Q: The target is a MoaB/Mog domain-containing protein from unclassified Thermoplasmatales, possibly a single domain of it: MDNDDSGRGIVNAIREKGHRVSGYQIVDDNVDDIKRAVMAGLESSDAVIITGGTGITSRDVTIEAVRSIADFEMTGFSHVFALISFQRIGASAIMSRSTAFIVGRKPVFCLPGSPAGSMLAVSELILDQIDHIHHELGR

The starting binder is a nanobody, with both chains numbered sequentially: DVQLQASGGGSVQAGGSLRLSCVASQNTSDLAALGWYRQVPGSQRERVALIIGEILMYAGSVEGRFTISRDNAKNSIYLQMNNLKPEDSAVYYCRAIGEQIYWGQGTQVTVSS

Computed backbone of the complex, before any changes:
């Protein structure tokens, strides 16, 4: 339910900015399933956005899954997202491990499950910088 | 759904000032981000000013001349536009980020030289 709400808002924002959504999946909290879904998404698209699984509970395995296949982490993303999250929710922002990774010269964004949090990242960070990111990755 | 009502546009001579207002249908403290965008015919909307919590950000072309502010008691945001230039002529839109992106209707600002 919450994941569907986040997904609809995100899809609408992507399309409003002129990009195309090539796929949409709901995946279990399982490292292998997440890895497979990310790899499949990267074959058909230039970027992958994941919501959920970025907290500190034992079921939050998204970061571990994507890190295991990533070339490197975009730590600047996590720092900027933490800054703007702190402005919104204060110290509770420390409970999120949201970040971005580069996999095969393509970005994979790992966002919180909350609709407002994921929408903030998409609208103010990802969509604002995605063309620049791809340009840098192509150099 | 969040409804946004923008107002305060108009015509002014270069060097003049205008204050835009935008009233939200829910508490602005519950929204993740609030901002003003503008659009000249034939161009994409461009960000003018943004509030995220206590962070205020401005486009370089308006920095020092425009001020964004928020009054959560009135569920409103404002854009104070000083020292206006003809290049500032555009339709101005307020925008909010919650579970979706919400846009207000535009208000026309026309600055004559």
């Amino acid at each position: 339910m919450d994941n569907d709400d986040s997904g609809r808002g995100i899809v609408n924002a992507i399309r409003e900015k002129g990009h195309r959504v090539s796929g949409y999946q709901i995946v279990d909290d399982n490292v292998d399933d997440i890895k497979r879904a990310v790899m499949a998404g990267l074959e058909s698209s230039d970027a992958v956005i994941i919501t959920g699984g970025t907290g500190i509970t034992s079921r939050d395995v998204t970061i571990e899954a994507v890190r295991s296949i990533a070339d490197f982490e975009m730590t600047g993303f996590s720092h900027v997202f933490a800054l703007i999250s702190f402005q919104r929710i204060g110290a509770s922002a420390i409970m999120s491990r949201s970040t971005a990774f580069i996999v095969g010269r393509k970005p994979v964004f790992c966002l919180p499950g909350s609709p407002a949090g994921s929408m903030l990242a998409v609208s103010e960070l990802i969509l604002d910088q995605i063309d620049h990111i791809h340009h840098e990755l192509g150099r | 759904d969040v409804q946004l009502q923008a107002s305060g546009g108009g015509s002014v001579q270069a060097g003049g000032s205008l204050r835009l207002s935008c009233v939200a249908s829910q508490n602005t403290s519950d929204l993740a981000a609030l901002g003003w965008y503008r659009q000249v015919p034939g161009s994409q909307r461009e960000r003018v000013a943004l509030i995220i919590g206590e962070i205020l950000m401005y486009a370089g072309s308006v920095e020092g001349r425009f001020t964004i502010s928020r009054d959560n008691a009135k569920n409103s945001i404002y854009l104070q536009m000083n020292n206006l230039k003809p290049e500032d002529s555009a339709v101005y839109y307020c925008r909010a980020i919650g579970e979706q992106i919400y846009w207000g209707q535009g208000t026309q600002v026309t600055v004559s030289s």

A: Every structure and binding effect here is a structure prediction model's guess, presumably reasonable but not measured.

Q: What does A32V/E99M/Q100F do to the starting binder?

A: The predicted effect is negative. Originally, Ala32 in CDR1 rests on the target's Leu120. In CDR3, Glu99 lies against the target's Pro115, near the similarly charged Asp5, while Gln100 grazes Gly9, Asn12 and Met119. Methionine would remove that charge repulsion, yet the model cannot place this candidate reliably.

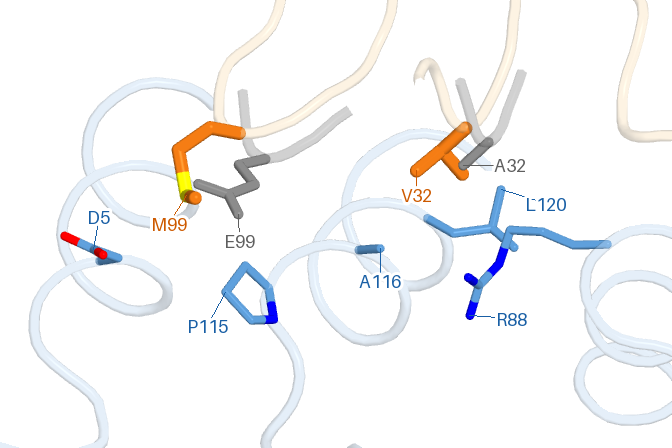
E99M and A32V near the target's Asp5, Pro115 and Leu120, with old side chains gray, new ones orange and target residues blue. Here and below, any dashes link polar atoms that lie close in one sampled model; only those that persist from model to model count as bonds in the text.

Q: And A32V alone?

A: It is predicted to be severely damaging. Valine adds two methyl groups where alanine meets the target's Leu120. With no dependable binding position to inspect, the contacts leave the loss unexplained.

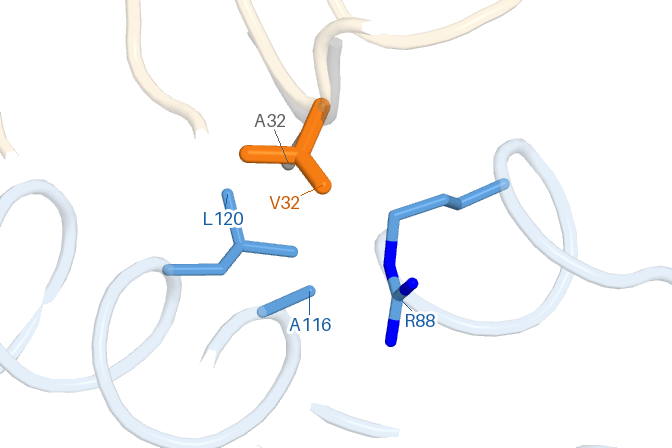
A32V beside the target's Arg88, Ala116 and Leu120.

Q: How does G53R/G98Y/E99V fare?

A: It is far less likely to bind, by the model. The binder's Gly53 in CDR2 skims the target's Gln87, and Gly98 skims Pro115, Ala116 and Met119. Both gain large side chains while Glu99 loses its charge. Altered loop shapes are a possible cause, but the resulting complex is too uncertain to tell.

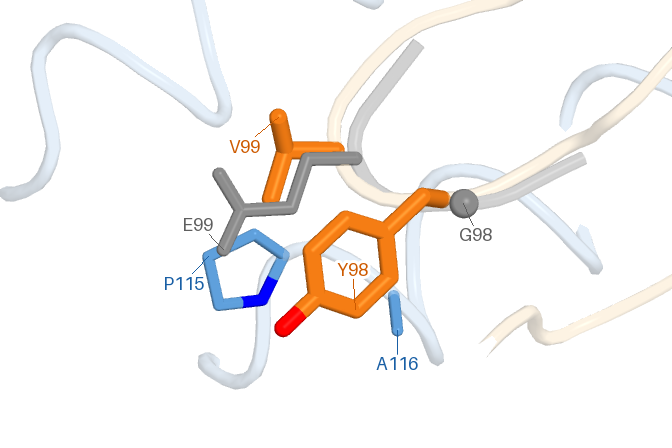
E99V and G98Y with the target's Pro115 and Ala116.

Q: What about R95H/I97Y/E99H, all in CDR3?

A: The predicted effect is strongly negative. The binder's Arg95 forms a salt bridge with the target's Glu124, and Ile97 sits against Met119. Histidine is shorter than arginine and mostly neutral, so it probably cannot keep that bridge. No trustworthy arrangement emerges, and the other substitutions may share the blame.

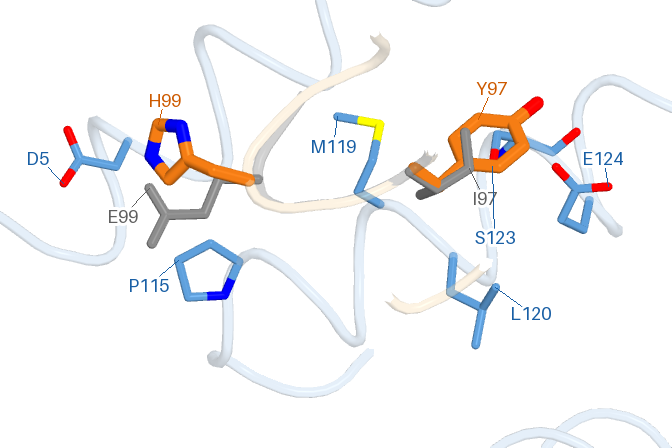
I97Y and E99H overlaid on the earlier pose, near the target's Asp5, Pro115 and Met119.

Q: What happens with I52V/R95G/E99F?

A: Predicted binding falls sharply. Valine shortens the binder's Ile52, which leans on the target's Ile84, glycine removes the side chain that pairs with Glu124, and phenylalanine brings a ring to the Pro115 contact. The fit is unresolved, though losing Arg95 is again a suspect.

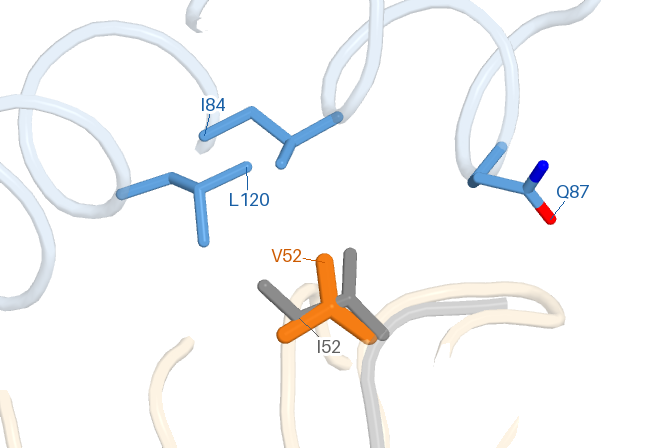
I52V overlaid on the earlier pose, with the target's Ile84, Gln87 and Leu120.

Q: What is the verdict on E54P/I97V/I101V?

A: This candidate is predicted to be damaging, and its placement is uncertain. The binder's Glu54 makes a backbone hydrogen bond to the target's Gln87, which proline could disturb by constraining the loop. The valines each trim a carbon from hydrophobic contacts, Ile97 with the target's Met119 and Ile101 with Ala13 and Ser123.

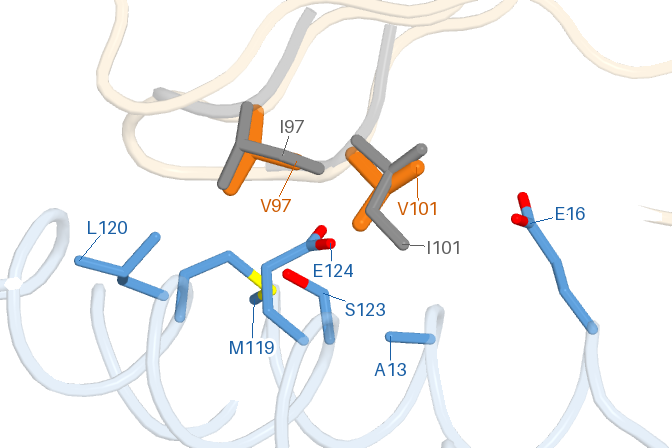
I97V and I101V among the target's Ala13, Met119 and Ser123.

Q: How does the model treat A33T?

A: It predicts a negative effect. Ala33 in CDR1 only brushes the target's Leu120, and threonine adds a hydroxyl and a methyl group there. The model offers no firm geometry to show why that hurts.

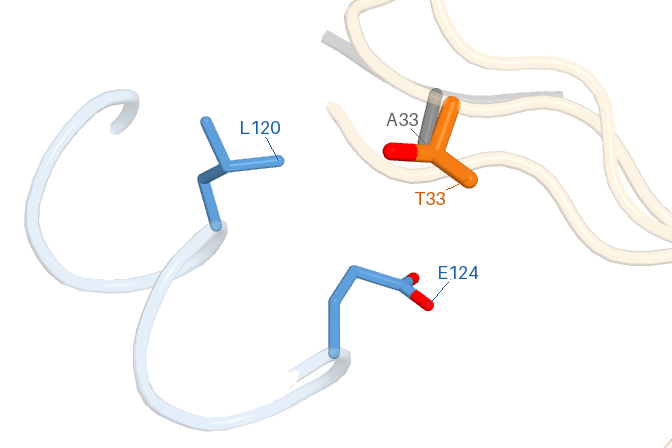
A33T near the target's Leu120 and Glu124.

Q: What comes of E54D/I55F/R95V?

A: Binding becomes much less likely, by the model, which finds no convincing complex. Aspartate shortens the binder's residue 54, and phenylalanine enlarges Ile55, which lies on the target's Leu83 and Gln87. Valine cannot replace Arg95 in the salt bridge to Glu124. Every candidate lacking that arginine has fared very poorly, although it never changes alone.

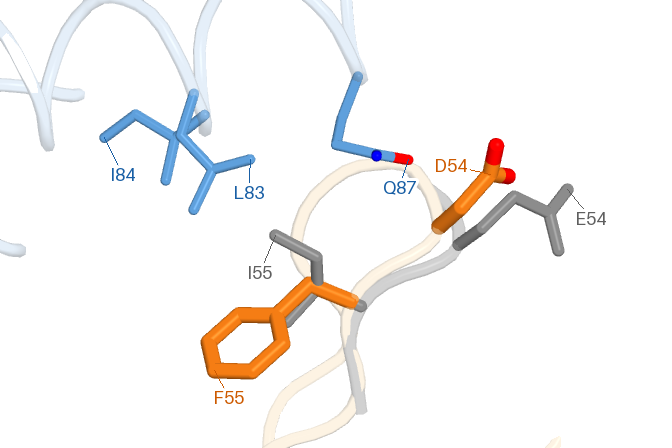
I55F and E54D overlaid on the earlier pose, beside the target's Leu83, Ile84 and Gln87.

Q: And I52G/E54Q/G98S?

A: The predicted damage is large. Glycine strips away the binder side chain touching the target's Ile84, glutamine neutralizes residue 54 beside Gln87, and serine adds a small polar group in CDR3. Lost hydrophobic packing is a plausible cause, but the modelled position is unreliable.

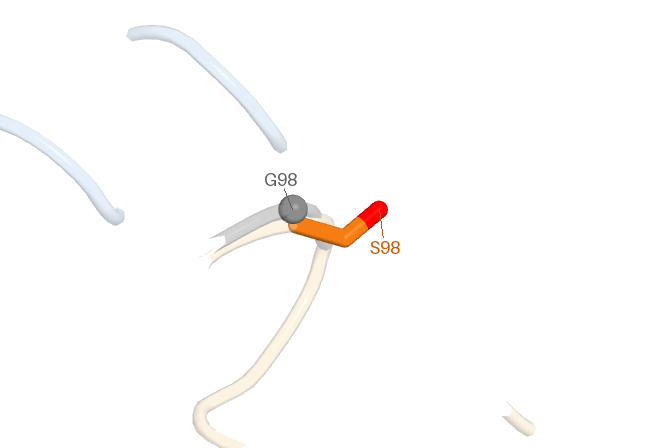
G98S, with no target residue close enough to be drawn.

Q: Where does E54K/I55L/I97V lead?

A: It is predicted to be advantageous and becomes the running best, replacing the starting design. The binder's Lys54 makes a backbone-to-backbone hydrogen bond with the target's Gln87, so that bond does not use its new charge. Leu55 keeps Gln87 but leaves Leu83, and Val97 touches Ser123 as well as Met119.

Elsewhere, the binder's Ile52 gains the target's Leu120 and Ile101 gains Met119, while framework Arg47 loses its salt bridge to Asp128. The binder may be settling differently against the helices, but no single substitution can take the credit.

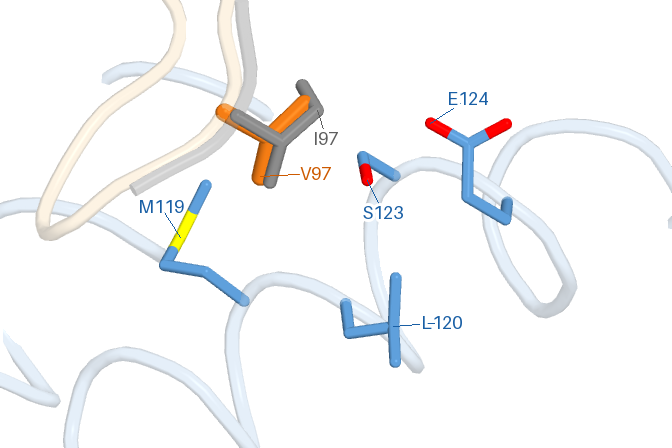
I97V with the target's Met119, Leu120, Ser123 and Glu124.

Q: On that new background, what does A32D/I52W/E99M do?

A: The predicted effect is heavily negative, with no credible docking. In the running best, Ala32 contacts the target's Arg88 and Leu120, and Ile52 contacts Ile84 and Leu120. A charge and a bulky tryptophan may both suit this largely hydrophobic patch poorly. Any effect of methionine near the target's Asp5 cannot be separated out.

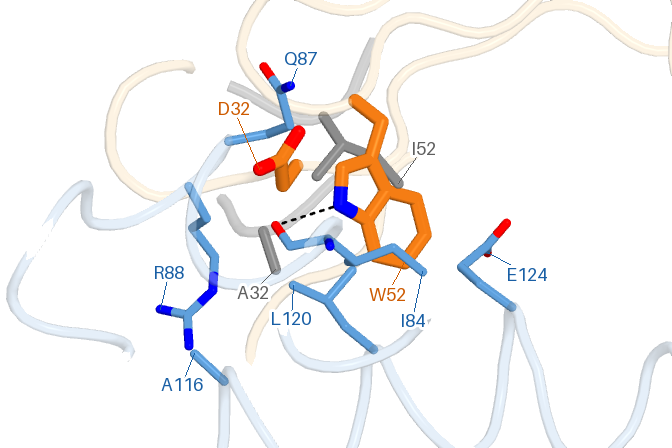
I52W and A32D facing the target's Ile84, Arg88 and Leu120.

Q: How about V97I/G98Y/E99D?

A: It is predicted to be tolerated, with about no change, so the running best stays. The binder's Ile97 keeps the target's Met119 but loses Ser123. Tyr98 presses on Ala116, which glycine only skimmed, and the shorter Asp99 makes just glancing contact with Asp5 and Pro115. Gains and losses may cancel. Evidently position 98 can hold a ring, at least here.

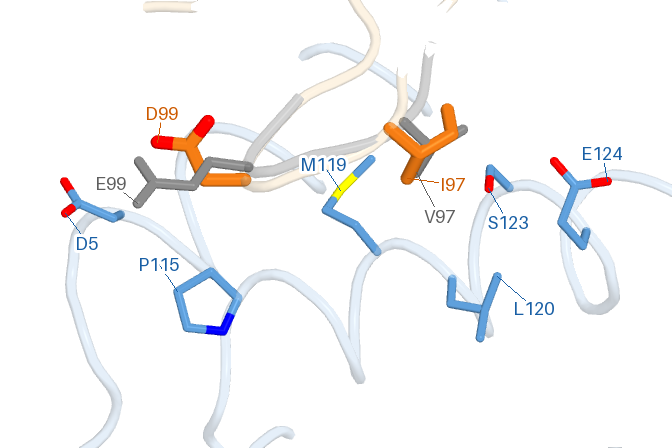
V97I and E99D near the target's Asp5, Pro115, Met119 and Ser123.

Q: What does the model make of L50M/I52T/L55Y in CDR2?

A: It finds this candidate far less likely to bind and cannot settle on its position. The binder's Leu50 had rested on the target's Glu124, Ile52 on Ile84 and Leu120, and Leu55 on Gln87. Threonine puts a polar group against hydrophobic partners, which could be costly, though the flexible methionine and larger tyrosine may also matter.

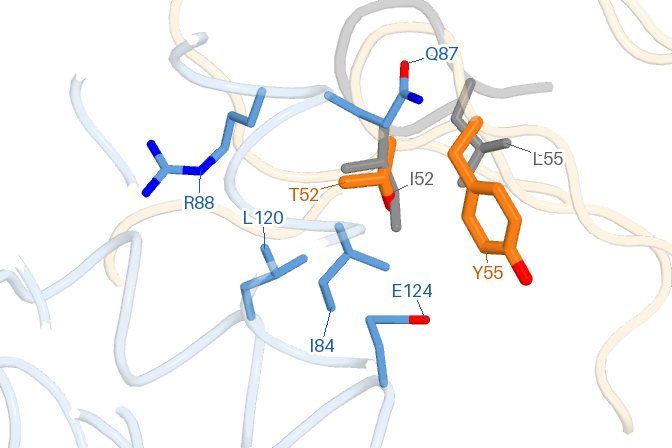
I52T and L55Y with the target's Ile84, Gln87 and Leu120.

Q: What if A32V/E99M/Q100F is applied to the current running best?

A: This time the predicted effect is positive, and the substitutions are carried forward. The binder's Val32 keeps the target's Arg88 and Leu120 and adds Ala116. Met99 lies against Asp5 without glutamate's repulsion. Gln100 had touched Gly9 and hydrogen-bonded to Asn12; Phe100 gives up that bond but spreads over Arg8, Gly9 and Asn12.

The same trio hurts the starting design, so its value depends on E54K/I55L/I97V. Perhaps those substitutions seat the binder so that the new side chains fit.

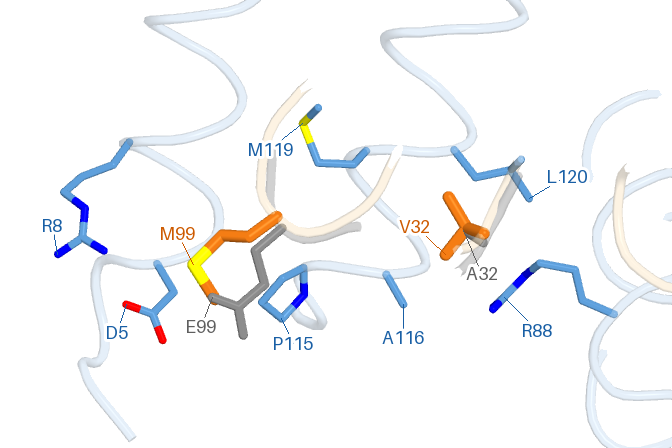
A32V and E99M with the target's Asp5, Arg88, Ala116 and Leu120.

Q: And A33T on top of that?

A: It is more likely to bind, by the model, and joins the running best. The binder's Ala33 now lies against the target's Glu124, and threonine keeps that contact while adding a hydrogen bond. A hydroxyl suits a carboxylate partner. In the starting design, residue 33 only brushes Leu120, which may be why the same substitution does not help there.

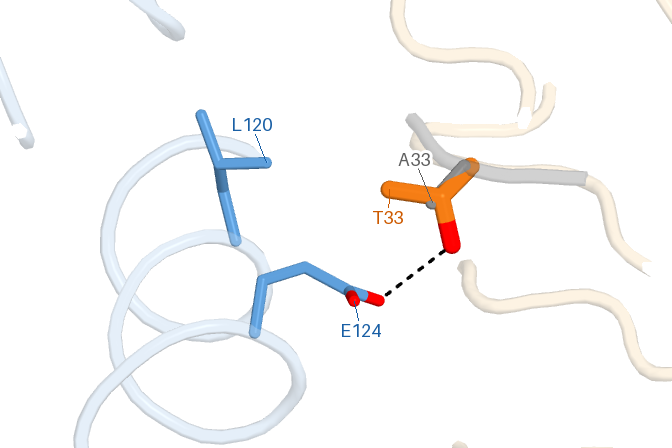
A33T next to the target's Leu120 and Glu124.

Q: What is the effect of G53A?

A: It is predicted to be damaging. The binder's Gly53 has only faint contact with the target's Gln87 and Arg88. Alanine sits more firmly on Gln87, but neighboring Lys54 loses its backbone hydrogen bond to that residue. The added methyl seems to cost more in loop geometry than it returns in packing.

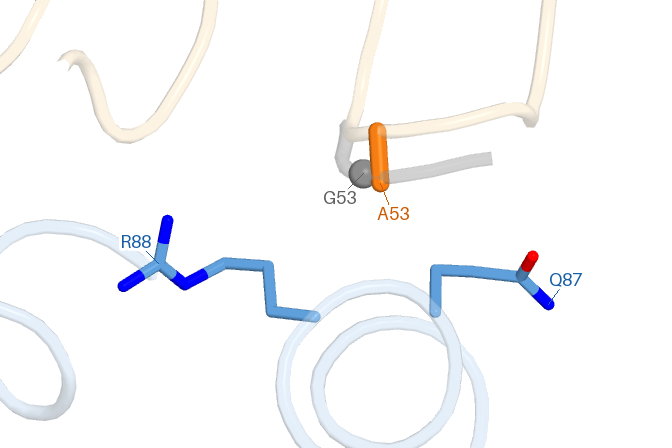
G53A beside the target's Gln87 and Arg88.

Q: How does V32I/I52L/L55F turn out?

A: The predicted effect is strongly negative. The binder's Ile32 holds the target's Ala116 and Leu120 but loses Arg88. Leu52 keeps Ile84 and Arg88 while trading Leu120 for Gln87, and Phe55 stays on Gln87. The Lys54 backbone bond disappears, as do the Met99 contact with the target's Pro115 and a hydrogen bond from framework Trp103 to Glu16. Such scattered losses suggest that the reshaped side chains shift the whole binder.

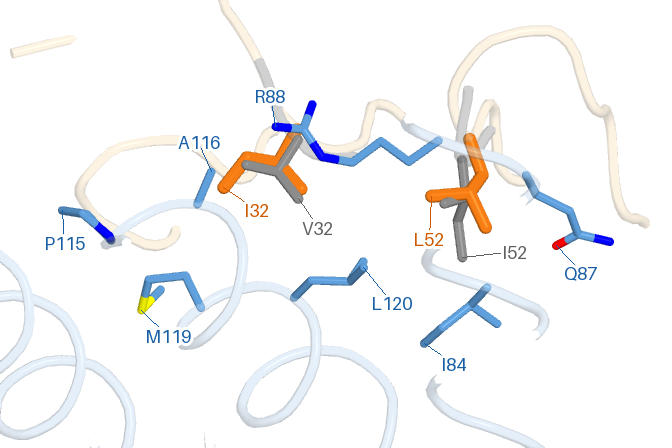
I52L and V32I among the target's Ile84, Gln87, Arg88 and Leu120.

Q: Which design is best overall?

A: The one carrying A32V/A33T/E54K/I55L/I97V/E99M/Q100F. It is predicted to be far more likely to bind than the start, with moderate confidence in its interface.

Its sequence is: DVQLQASGGGSVQAGGSLRLSCVASQNTSDLVTLGWYRQVPGSQRERVALIIGKLLMYAGSVEGRFTISRDNAKNSIYLQMNNLKPEDSAVYYCRAVGMFIYWGQGTQVTVSS

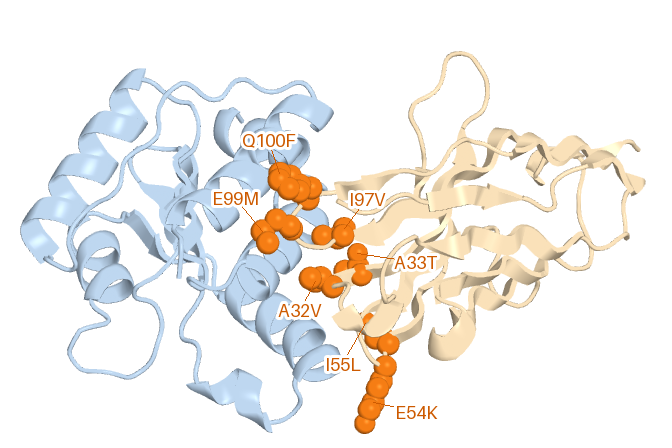
The final complex, with the target pale blue, the binder pale orange and side chains that differ from the start as orange spheres.

Q: What does this target want from a binder?

A: The predictions favor hydrophobic side chains of moderate size against its helices: the binder's Val32 and Ile52 around the target's Arg88 and Leu120, with Ile52 also covering Ile84, and Val97 and Ile101 on Met119 and Ser123. The target's acidic residues take polar partners. Glu124 pairs with the binder's Arg47, Arg95 and Thr33, with Leu50 alongside, while Asp128 again pairs with Arg47 and Glu16 with Trp103.

At the target's Gln87, the model favors Gly53 and an intact backbone hydrogen bond from Lys54, with Leu55 nearby. Near the target's Asp5, Arg8 and Asn12, it favors uncharged Met99 and aromatic Phe100, though their benefit appears only together with Val32.

The predictions argue against enlarging Gly53 and, from combined substitutions only, against replacing Arg95 or Ile52 or putting a ring at 55. They also argue against dismissing a substitution on one background, since those at 32, 33, 99 and 100 help only once other positions have changed.